Designing a nanobody against a PemK/MazF family toxin

Our target is a PemK/MazF family toxin from a type II toxin-antitoxin system of Acidocella. The site spans strands, loops and a stretch of helix, mixing nonpolar and charged side chains with exposed backbone.

Here is the target: MGFKRWDIVRIPYPAGEKPAREHRPALVIVAGEIFKNHGLLWVLMITSVKNRGWPGDIEVGDMMAAGLGVPSVVRTAKMMTVEGREAEVIGALLGAARRQVSEQVFANMGLTGVTGPAG

And here is our starting nanobody: EVQLLESGGGEVQPGGSLRLSCAASGFTISDYFTSWYRQAPGKQREWVSTIIPDGRTYYAESVKGRFTISRDNAKNTLYLQMSSLRAEDTAVYYCAKADVDEDNLLFGSGLYWGQGTLVTVKP

Structure prediction before any mutation:
């Protein structure tokens, strides 16, 4: 039961918001130590292209590799912490979208000028 | 009662063209995400193309530039214009309707399928 950055997972809705069997997709952006030590994942929510997009949305290019049935975007502005035990891998984000998501997350966090040690 | 009826399949030579049609009933085609999928023998069903209510279109990388999805709202019909066909395009092609919200993004969830139409591209 391991998770990697770029895994697409399905996660349940929080209790009381939707029937417990309903799930939504999300992109794992951080696993590693927070999963090893705490059983947690940091994820970005995924939604369809149905409505007008938000600034910072990144299209999922290969939706079948991602386990998705409709054209979708990674909504980089919606980061959440979820329990790894409640997540199930359904696919992976592939291709140029990985770089686009990384760059946008760095921008959202105010880290676009952050590089290695000064010198 | 949602019904989707595909037609227009057949045999073609490599490099040829074919247009598939999907007559929809029980819903207004322009109100939903509507898609083409295909399934080759022994393979999983794979997504080909989608058109959404506002008219934006999306394509799998393997067909981009060769296939065009469109619809005729007056006839309630979805189309797939296929060109530059290759042997790997041989498959049963299905049209699909999706009821899209956060619960229905997952493959297989909330999808309604037609019966399919066979496209054979001779080697």

Numbering is sequential along each chain, with no antibody scheme. The structures and binding changes all come from computational prediction, and none is measured.

At the start, binder Phe33, Ile52 and Tyr58 gather around target Val49, while framework Trp47 covers target Met63 and Met64. The binder's third variable loop, CDR3, reaches from target Arg10 across to the target loop around Gly69. Each trial makes replacements in the best design so far, which we call the working design.

1. The interaction made by the p.Glu102Tyr and p.Leu105Phe variant is predicted to lose much strength against the working design. Binder Glu102 only grazes the target, but Leu105 nestles among target Pro25, Ile46, Thr47, Ser48 and Val70. A rigid ring may fit poorly there, although the variant cannot be placed reliably enough to check.

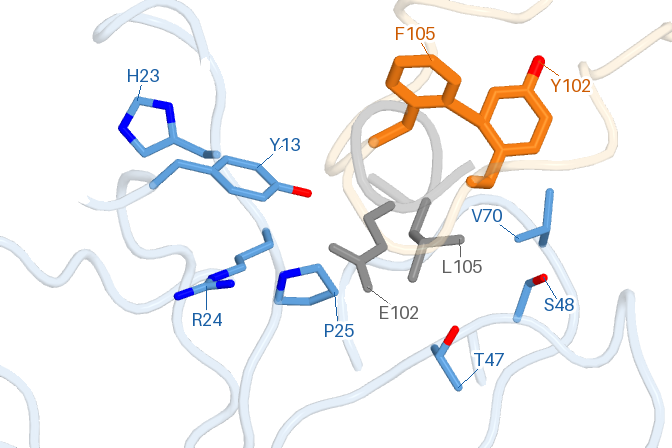
Here are p.Leu105Phe and p.Glu102Tyr, overlaid on the earlier pose near target Tyr13, Pro25 and Val70, with old side chains gray, new ones orange and target residues blue. Dashes in these pictures mark polar contacts in a single prediction; the discussion ignores those that don't recur across predictions.

2. Swapping in p.Arg56Ile and p.Glu102Ser is expected to leave the nanobody a weaker binder. Binder Arg56 hydrogen-bonds to the backbone of target Val49, which an isoleucine side chain cannot do. Serine shortens and neutralizes a side chain lying near target Arg24. With the new pose uncertain, either could be responsible.

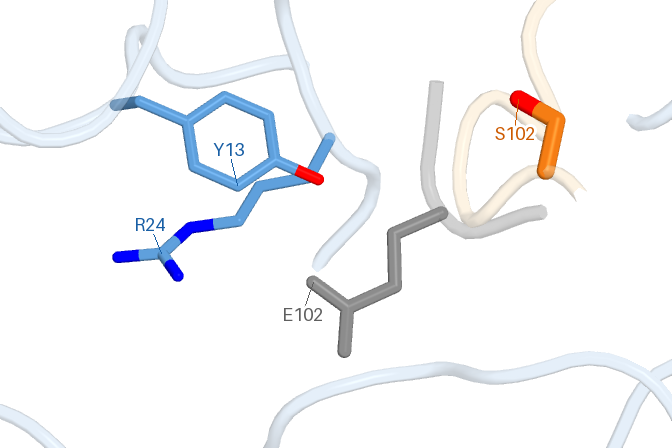
We see p.Glu102Ser on the earlier pose, beside target Tyr13 and Arg24.

3. When p.Arg56Val, p.Tyr58Met and p.Phe107Val enter the working design, predicted binding is greatly weakened. Besides Arg56, the binder gives up the Tyr58 ring against target Val49 and Pro71, and the Phe107 ring against target Met64, Leu68 and Gly69. Losing such broad surfaces plausibly hurts, but no dependable pose emerges.

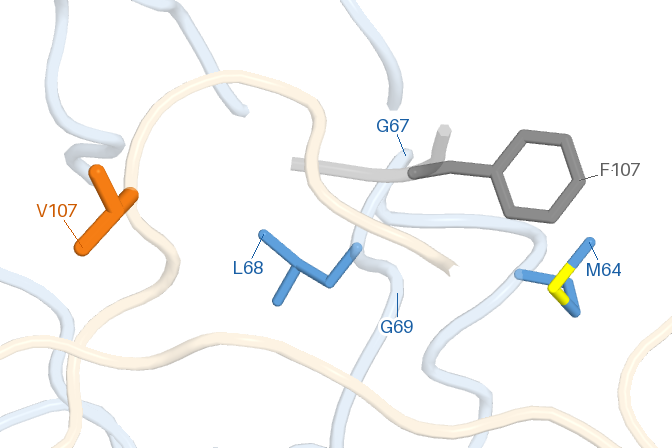
This overlay on the earlier pose shows p.Phe107Val with target Met64 and Gly67 through Gly69.

4. As for p.Phe33Ile, p.Ile52Tyr and p.Phe107Met, this variant is modelled to bind far more loosely. Binder Phe33 normally spreads over target Ser48 through Lys50, Val70 and Pro71, while binder Ile52 meets target Val49. Removing rings at 33 and 107 while adding one at 52 may spoil the fit, though the new contacts are unresolved.

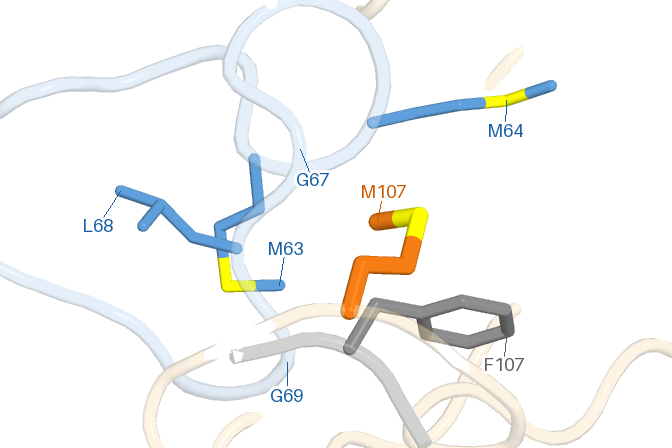
Here p.Phe107Met appears with target Met63, Met64 and Leu68.

5. Given p.Tyr58Arg, p.Asp103Ser and p.Phe107Val, the variant is expected to fall far short of the working design. Binder Asp103 has a hydrogen bond to target Tyr13 and a salt bridge, a pairing of opposite charges, with target Lys18. Serine cannot supply that charge, and two aromatic rings disappear too. Without a trustworthy pose, we cannot divide the blame.

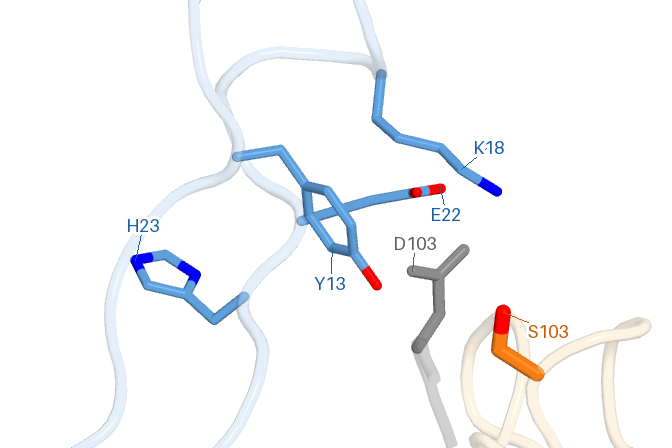
Target Tyr13, Lys18 and Glu22 frame p.Asp103Ser, laid onto the earlier pose.

6. The interaction made by the p.Ala98Tyr and p.Val100Trp variant loses a great deal of predicted strength. Binder Ala98 brushes target Val70, and binder Val100 rests against it. Large aromatics probably need more room than these positions offer, but the variant finds no convincing placement. Our working design is still the starting nanobody.

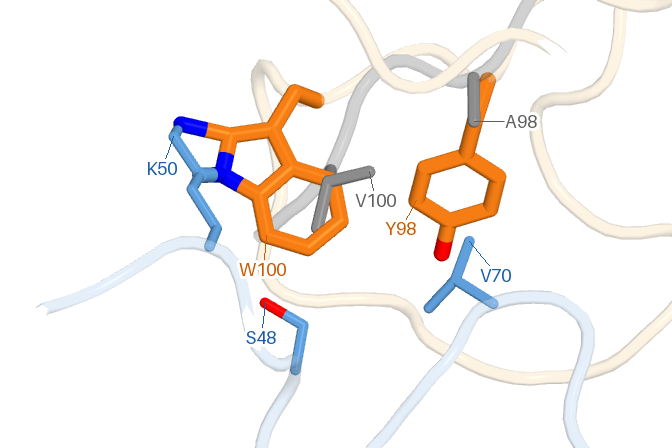
We see p.Val100Trp and p.Ala98Tyr with target Ser48, Lys50 and Val70.

7. Swapping in p.Asn104Ser and p.Gly108Leu is predicted to make a stronger binder, and we carry both forward. Neither old residue holds a lasting contact. Binder Ser104 only skims the target, but Leu108 lies against target Met64 and Gly67 through Gly69, with a backbone hydrogen bond to Gly67.

   That spot previously belongs to binder Phe107, so CDR3 has rearranged its contacts. Phe107 now sits by target Arg10 and Pro25, and binder Leu106 takes over from Leu105 in bonding to the backbone of target Gly69. The added leucine plausibly supports this arrangement, although it is not tested alone.

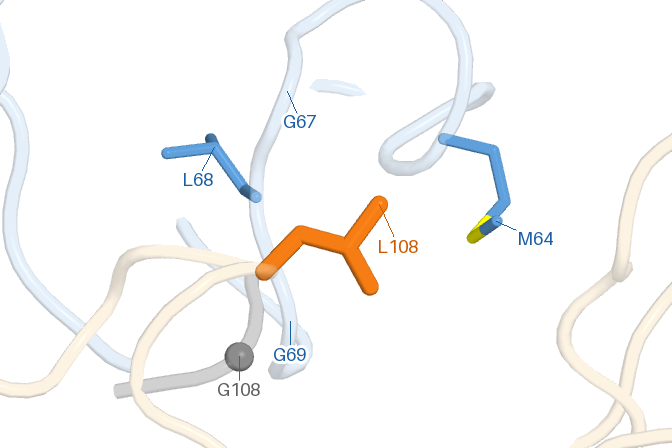
This view shows p.Gly108Leu with target Met64, Gly67, Leu68 and Gly69.

8. When p.Arg56Leu and p.Leu108Lys are introduced, computed binding is sharply weakened. Binder Leu56 loses arginine's hydrogen bonds to the backbone of target Val49 and Lys50. Binder Lys108 keeps none of leucine's contacts, and the pose shifts. A charged side chain seems a poor match for the nonpolar patch at target Met64 and Leu68.

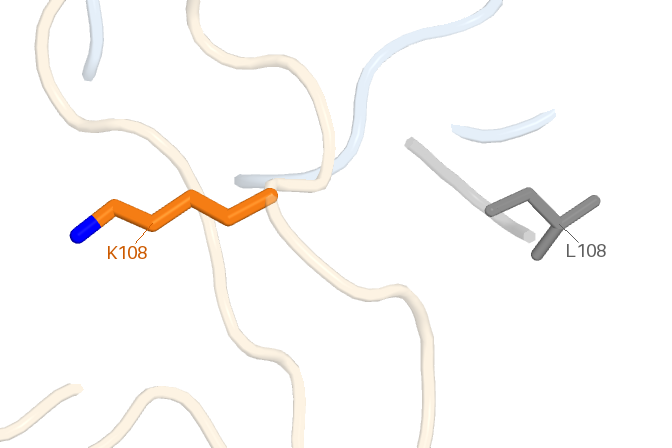
Here is p.Leu108Lys, with the old binder laid onto the new pose.

9. With p.Phe33Asn and p.Phe107Val, the nanobody is predicted to bind much more loosely. In the working design, binder Phe107 contacts target Arg10, His23, Arg24, Pro25 and Ile90, a wide span for valine. Small, polar asparagine likewise seems a poor substitute for the ring over target Val70. We infer this from the old contacts, since the variant's placement is unreliable.

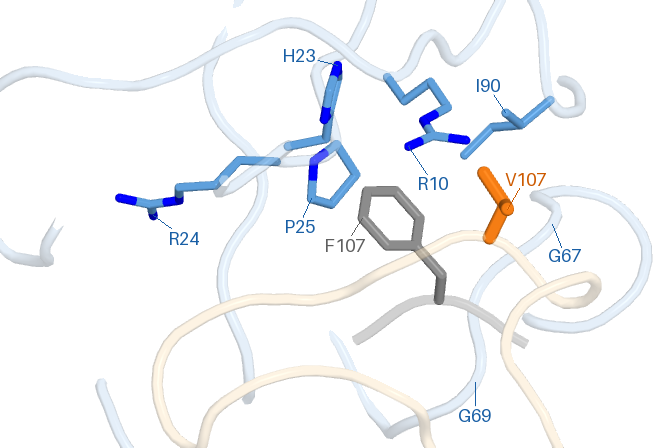
Target Arg10, His23, Pro25 and Ile90 accompany p.Phe107Val.

10. Given p.Val100Ile and p.Ser104Asp, the variant is expected to roughly equal the working design. Binder Ile100 loses valine's contact with target Val70, while binder Asp104 grazes target Arg24 without forming a salt bridge. These positions appear to tolerate modest changes, but we keep neither replacement.

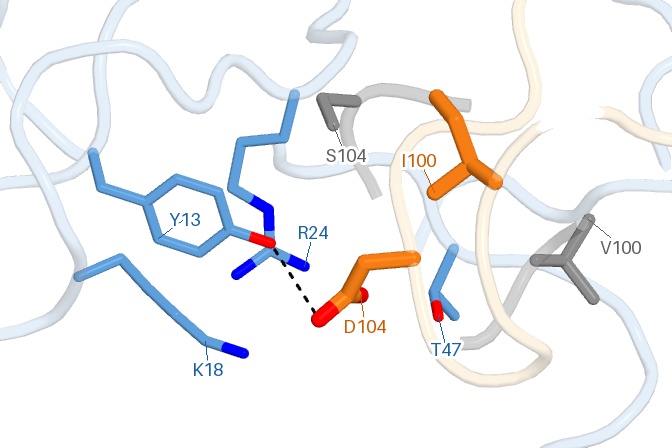
We see p.Ser104Asp and p.Val100Ile with target Tyr13, Lys18, Arg24 and Thr47, the old binder overlaid on the new pose.

11. The interaction made by the p.Leu105Arg and p.Leu106Ile variant gains predicted strength, and it becomes the working design. Binder position 105 has no persistent contact before or after. Binder Ile106 keeps leucine's packing against target Pro25, Thr47 and Val70 and its backbone bond to Gly69, but drops the contact with Ser48. These contacts do not explain the gain.

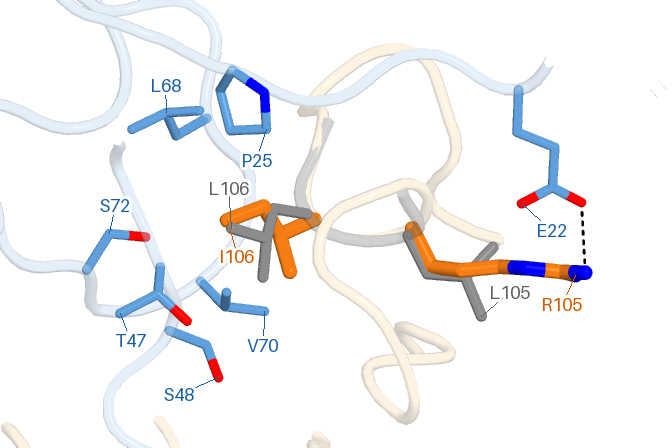
Here p.Leu106Ile and p.Leu105Arg appear with target Glu22, Pro25, Thr47 and Val70.

12. Swapping in p.Phe33Ser and p.Tyr58Phe is expected to leave a far weaker binder. Binder Phe58 preserves the packing against target Val49 and Pro71. Binder Ser33, however, hardly reaches target Val70 and abandons target Ser48 through Lys50. The missing ring at 33 is the likelier cause, and new contacts elsewhere with target Lys50 and Asn51 do not compensate.

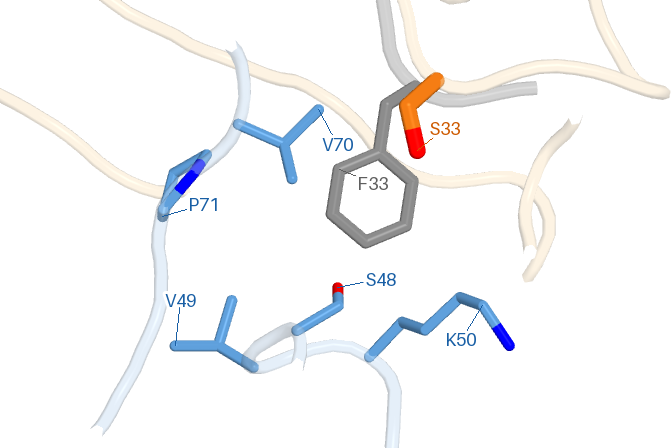
This view shows p.Phe33Ser with target Ser48 through Lys50, Val70 and Pro71.

13. When p.Arg56Ala, p.Asp103Glu and p.Ser109Asp are introduced, predicted binding improves, and we keep all three. Binder Glu103, one carbon longer than aspartate, trades a hydrogen bond to target Thr47 for a salt bridge with target Arg24. Binder Asp109 pairs with target Arg10, where serine has no regular partner. Binder Ala56 surrenders arginine's bonds to the target backbone, while binder Tyr58 gains a hydrogen bond to target Arg52. Better charge matching with these target arginines is a reasonable explanation for the combined gain.

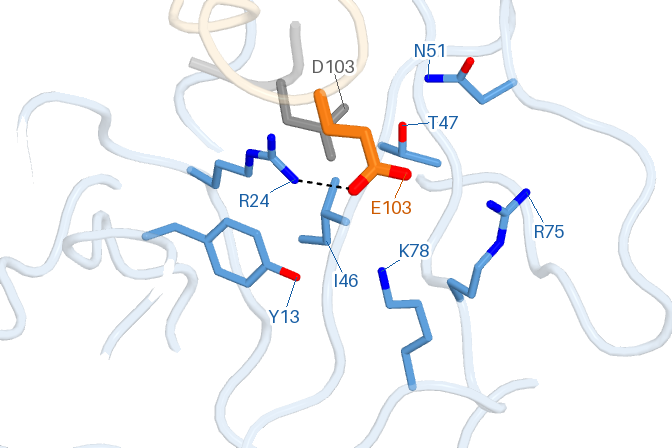
Target Arg24, Thr47 and their neighbours surround p.Asp103Glu.

14. As for p.Phe107Glu and p.Asp109Gln, the variant is computed to bind more loosely. The salt bridge to target Arg10 passes from binder position 109 to 107, and Gln109 makes no sustained contact. Glutamate still reaches target Ile90 but loses the ring's contacts with target His23, Arg24 and Pro25. Apparently, relocating the charge does not make up for that packing.

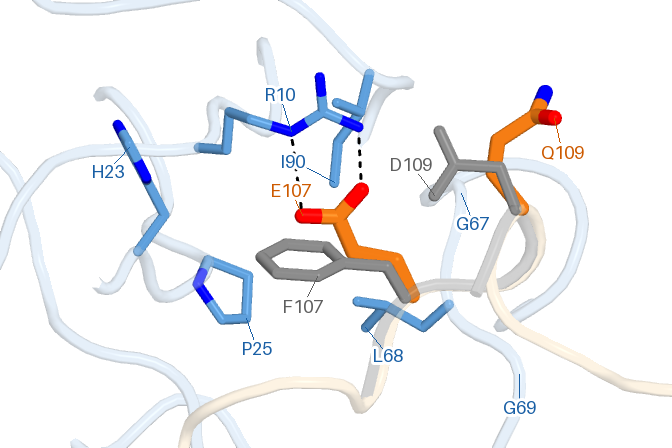
We see p.Phe107Glu and p.Asp109Gln with target Arg10, His23, Pro25 and Ile90.

15. Given p.Asp54Glu, p.Ile106Val and p.Phe107Arg, we expect binding to fall far below that of the working design. Binder position 54 switches its salt bridge from target Arg52 to Lys50. The smaller binder Val106 keeps its backbone bond but loses target Thr47 and Leu68. Binder Arg107 hydrogen-bonds to the backbone of target His23, yet puts positive charge beside target Arg10. Repulsion and thinner packing may both contribute.

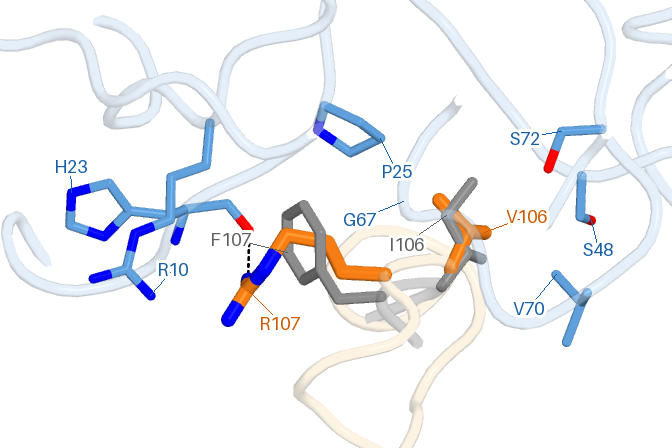
Here are p.Ile106Val and p.Phe107Arg with target Arg10, His23, Pro25 and Val70.

16. The interaction made by the p.Tyr58Leu, p.Asp101Glu and p.Leu108Ile variant is predicted to lose strength. Binder Leu58 retains its packing but cannot hydrogen-bond to target Arg52. Binder Ile108 keeps leucine's partners, although binder Trp47 loses touch with target Met64. These losses may outweigh any relief at binder position 101, whose negative charge no longer sits close to target Glu22.

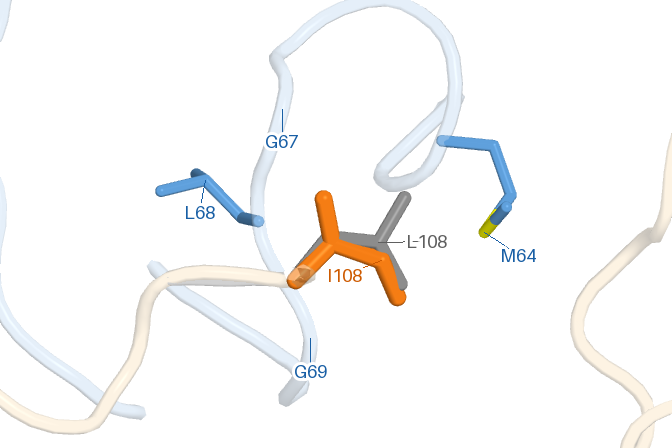
This view shows p.Leu108Ile with target Met64 and Gly67 through Gly69.

17. Swapping in p.Glu103Asp and p.Leu108Gly is predicted to leave a much weaker binder. Both restore starting residues. Binder Asp103 exchanges the salt bridge with target Arg24 for a hydrogen bond to target Thr47. Binder Gly108 keeps the backbone bond to target Gly67 but loses leucine's packing, and binder Ile106 loses target Leu68. Hydrogen bonds alone seem unable to replace the packing and charge pairing together.

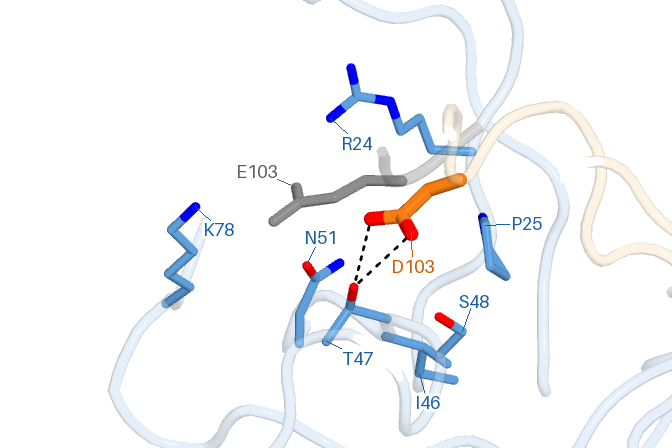
Here p.Glu103Asp appears with target Arg24, Pro25 and Thr47.

Our best design is therefore the one from trial 13, predicted to bind far better than the start. It carries p.Arg56Ala, p.Asp103Glu, p.Asn104Ser, p.Leu105Arg, p.Leu106Ile, p.Gly108Leu and p.Ser109Asp.

Here is its sequence: EVQLLESGGGEVQPGGSLRLSCAASGFTISDYFTSWYRQAPGKQREWVSTIIPDGATYYAESVKGRFTISRDNAKNTLYLQMSSLRAEDTAVYYCAKADVDEESRIFLDGLYWGQGTLVTVKP

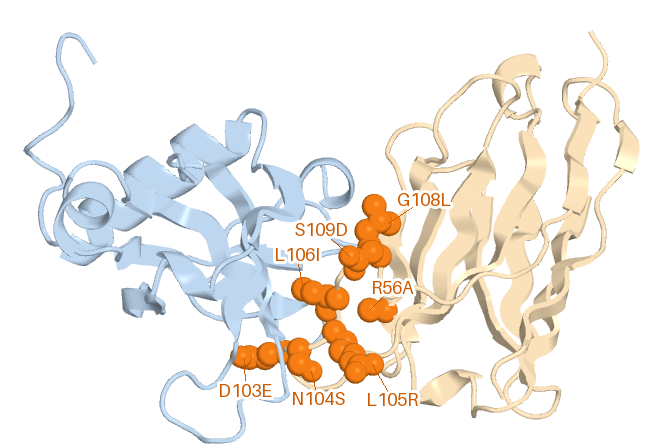
The whole final complex shows the target in pale blue and the binder in pale orange, with side chains that differ from the start as orange spheres.

So what does this target want? Every trial combines replacements, so lessons about single positions remain inferences. The predictions favor a nonpolar core in CDR3: Ile106 against target Pro25 and Val70, aromatic Phe107 among target Arg10, Pro25 and Ile90, and Leu108 against target Met64 and Leu68. Backbone hydrogen bonds fasten this stretch to target Gly67 and Gly69.

Around that core, they favor acidic side chains facing arginines, with binder Glu103, Asp109 and Asp54 meeting target Arg24, Arg10 and Arg52, respectively. They also favor keeping the rings of binder Phe33 and Tyr58, the latter offering both packing and a hydrogen bond. The binder's framework residues Tyr37 and Trp47 add contacts but go untested.

Binder position 56 can be small, and 105 can be charged once it is free of the interface. The predictions argue against shrinking binder Phe33, replacing the ring at 107, putting large aromatics at both 98 and 100, or leaving position 108 positively charged or without a side chain.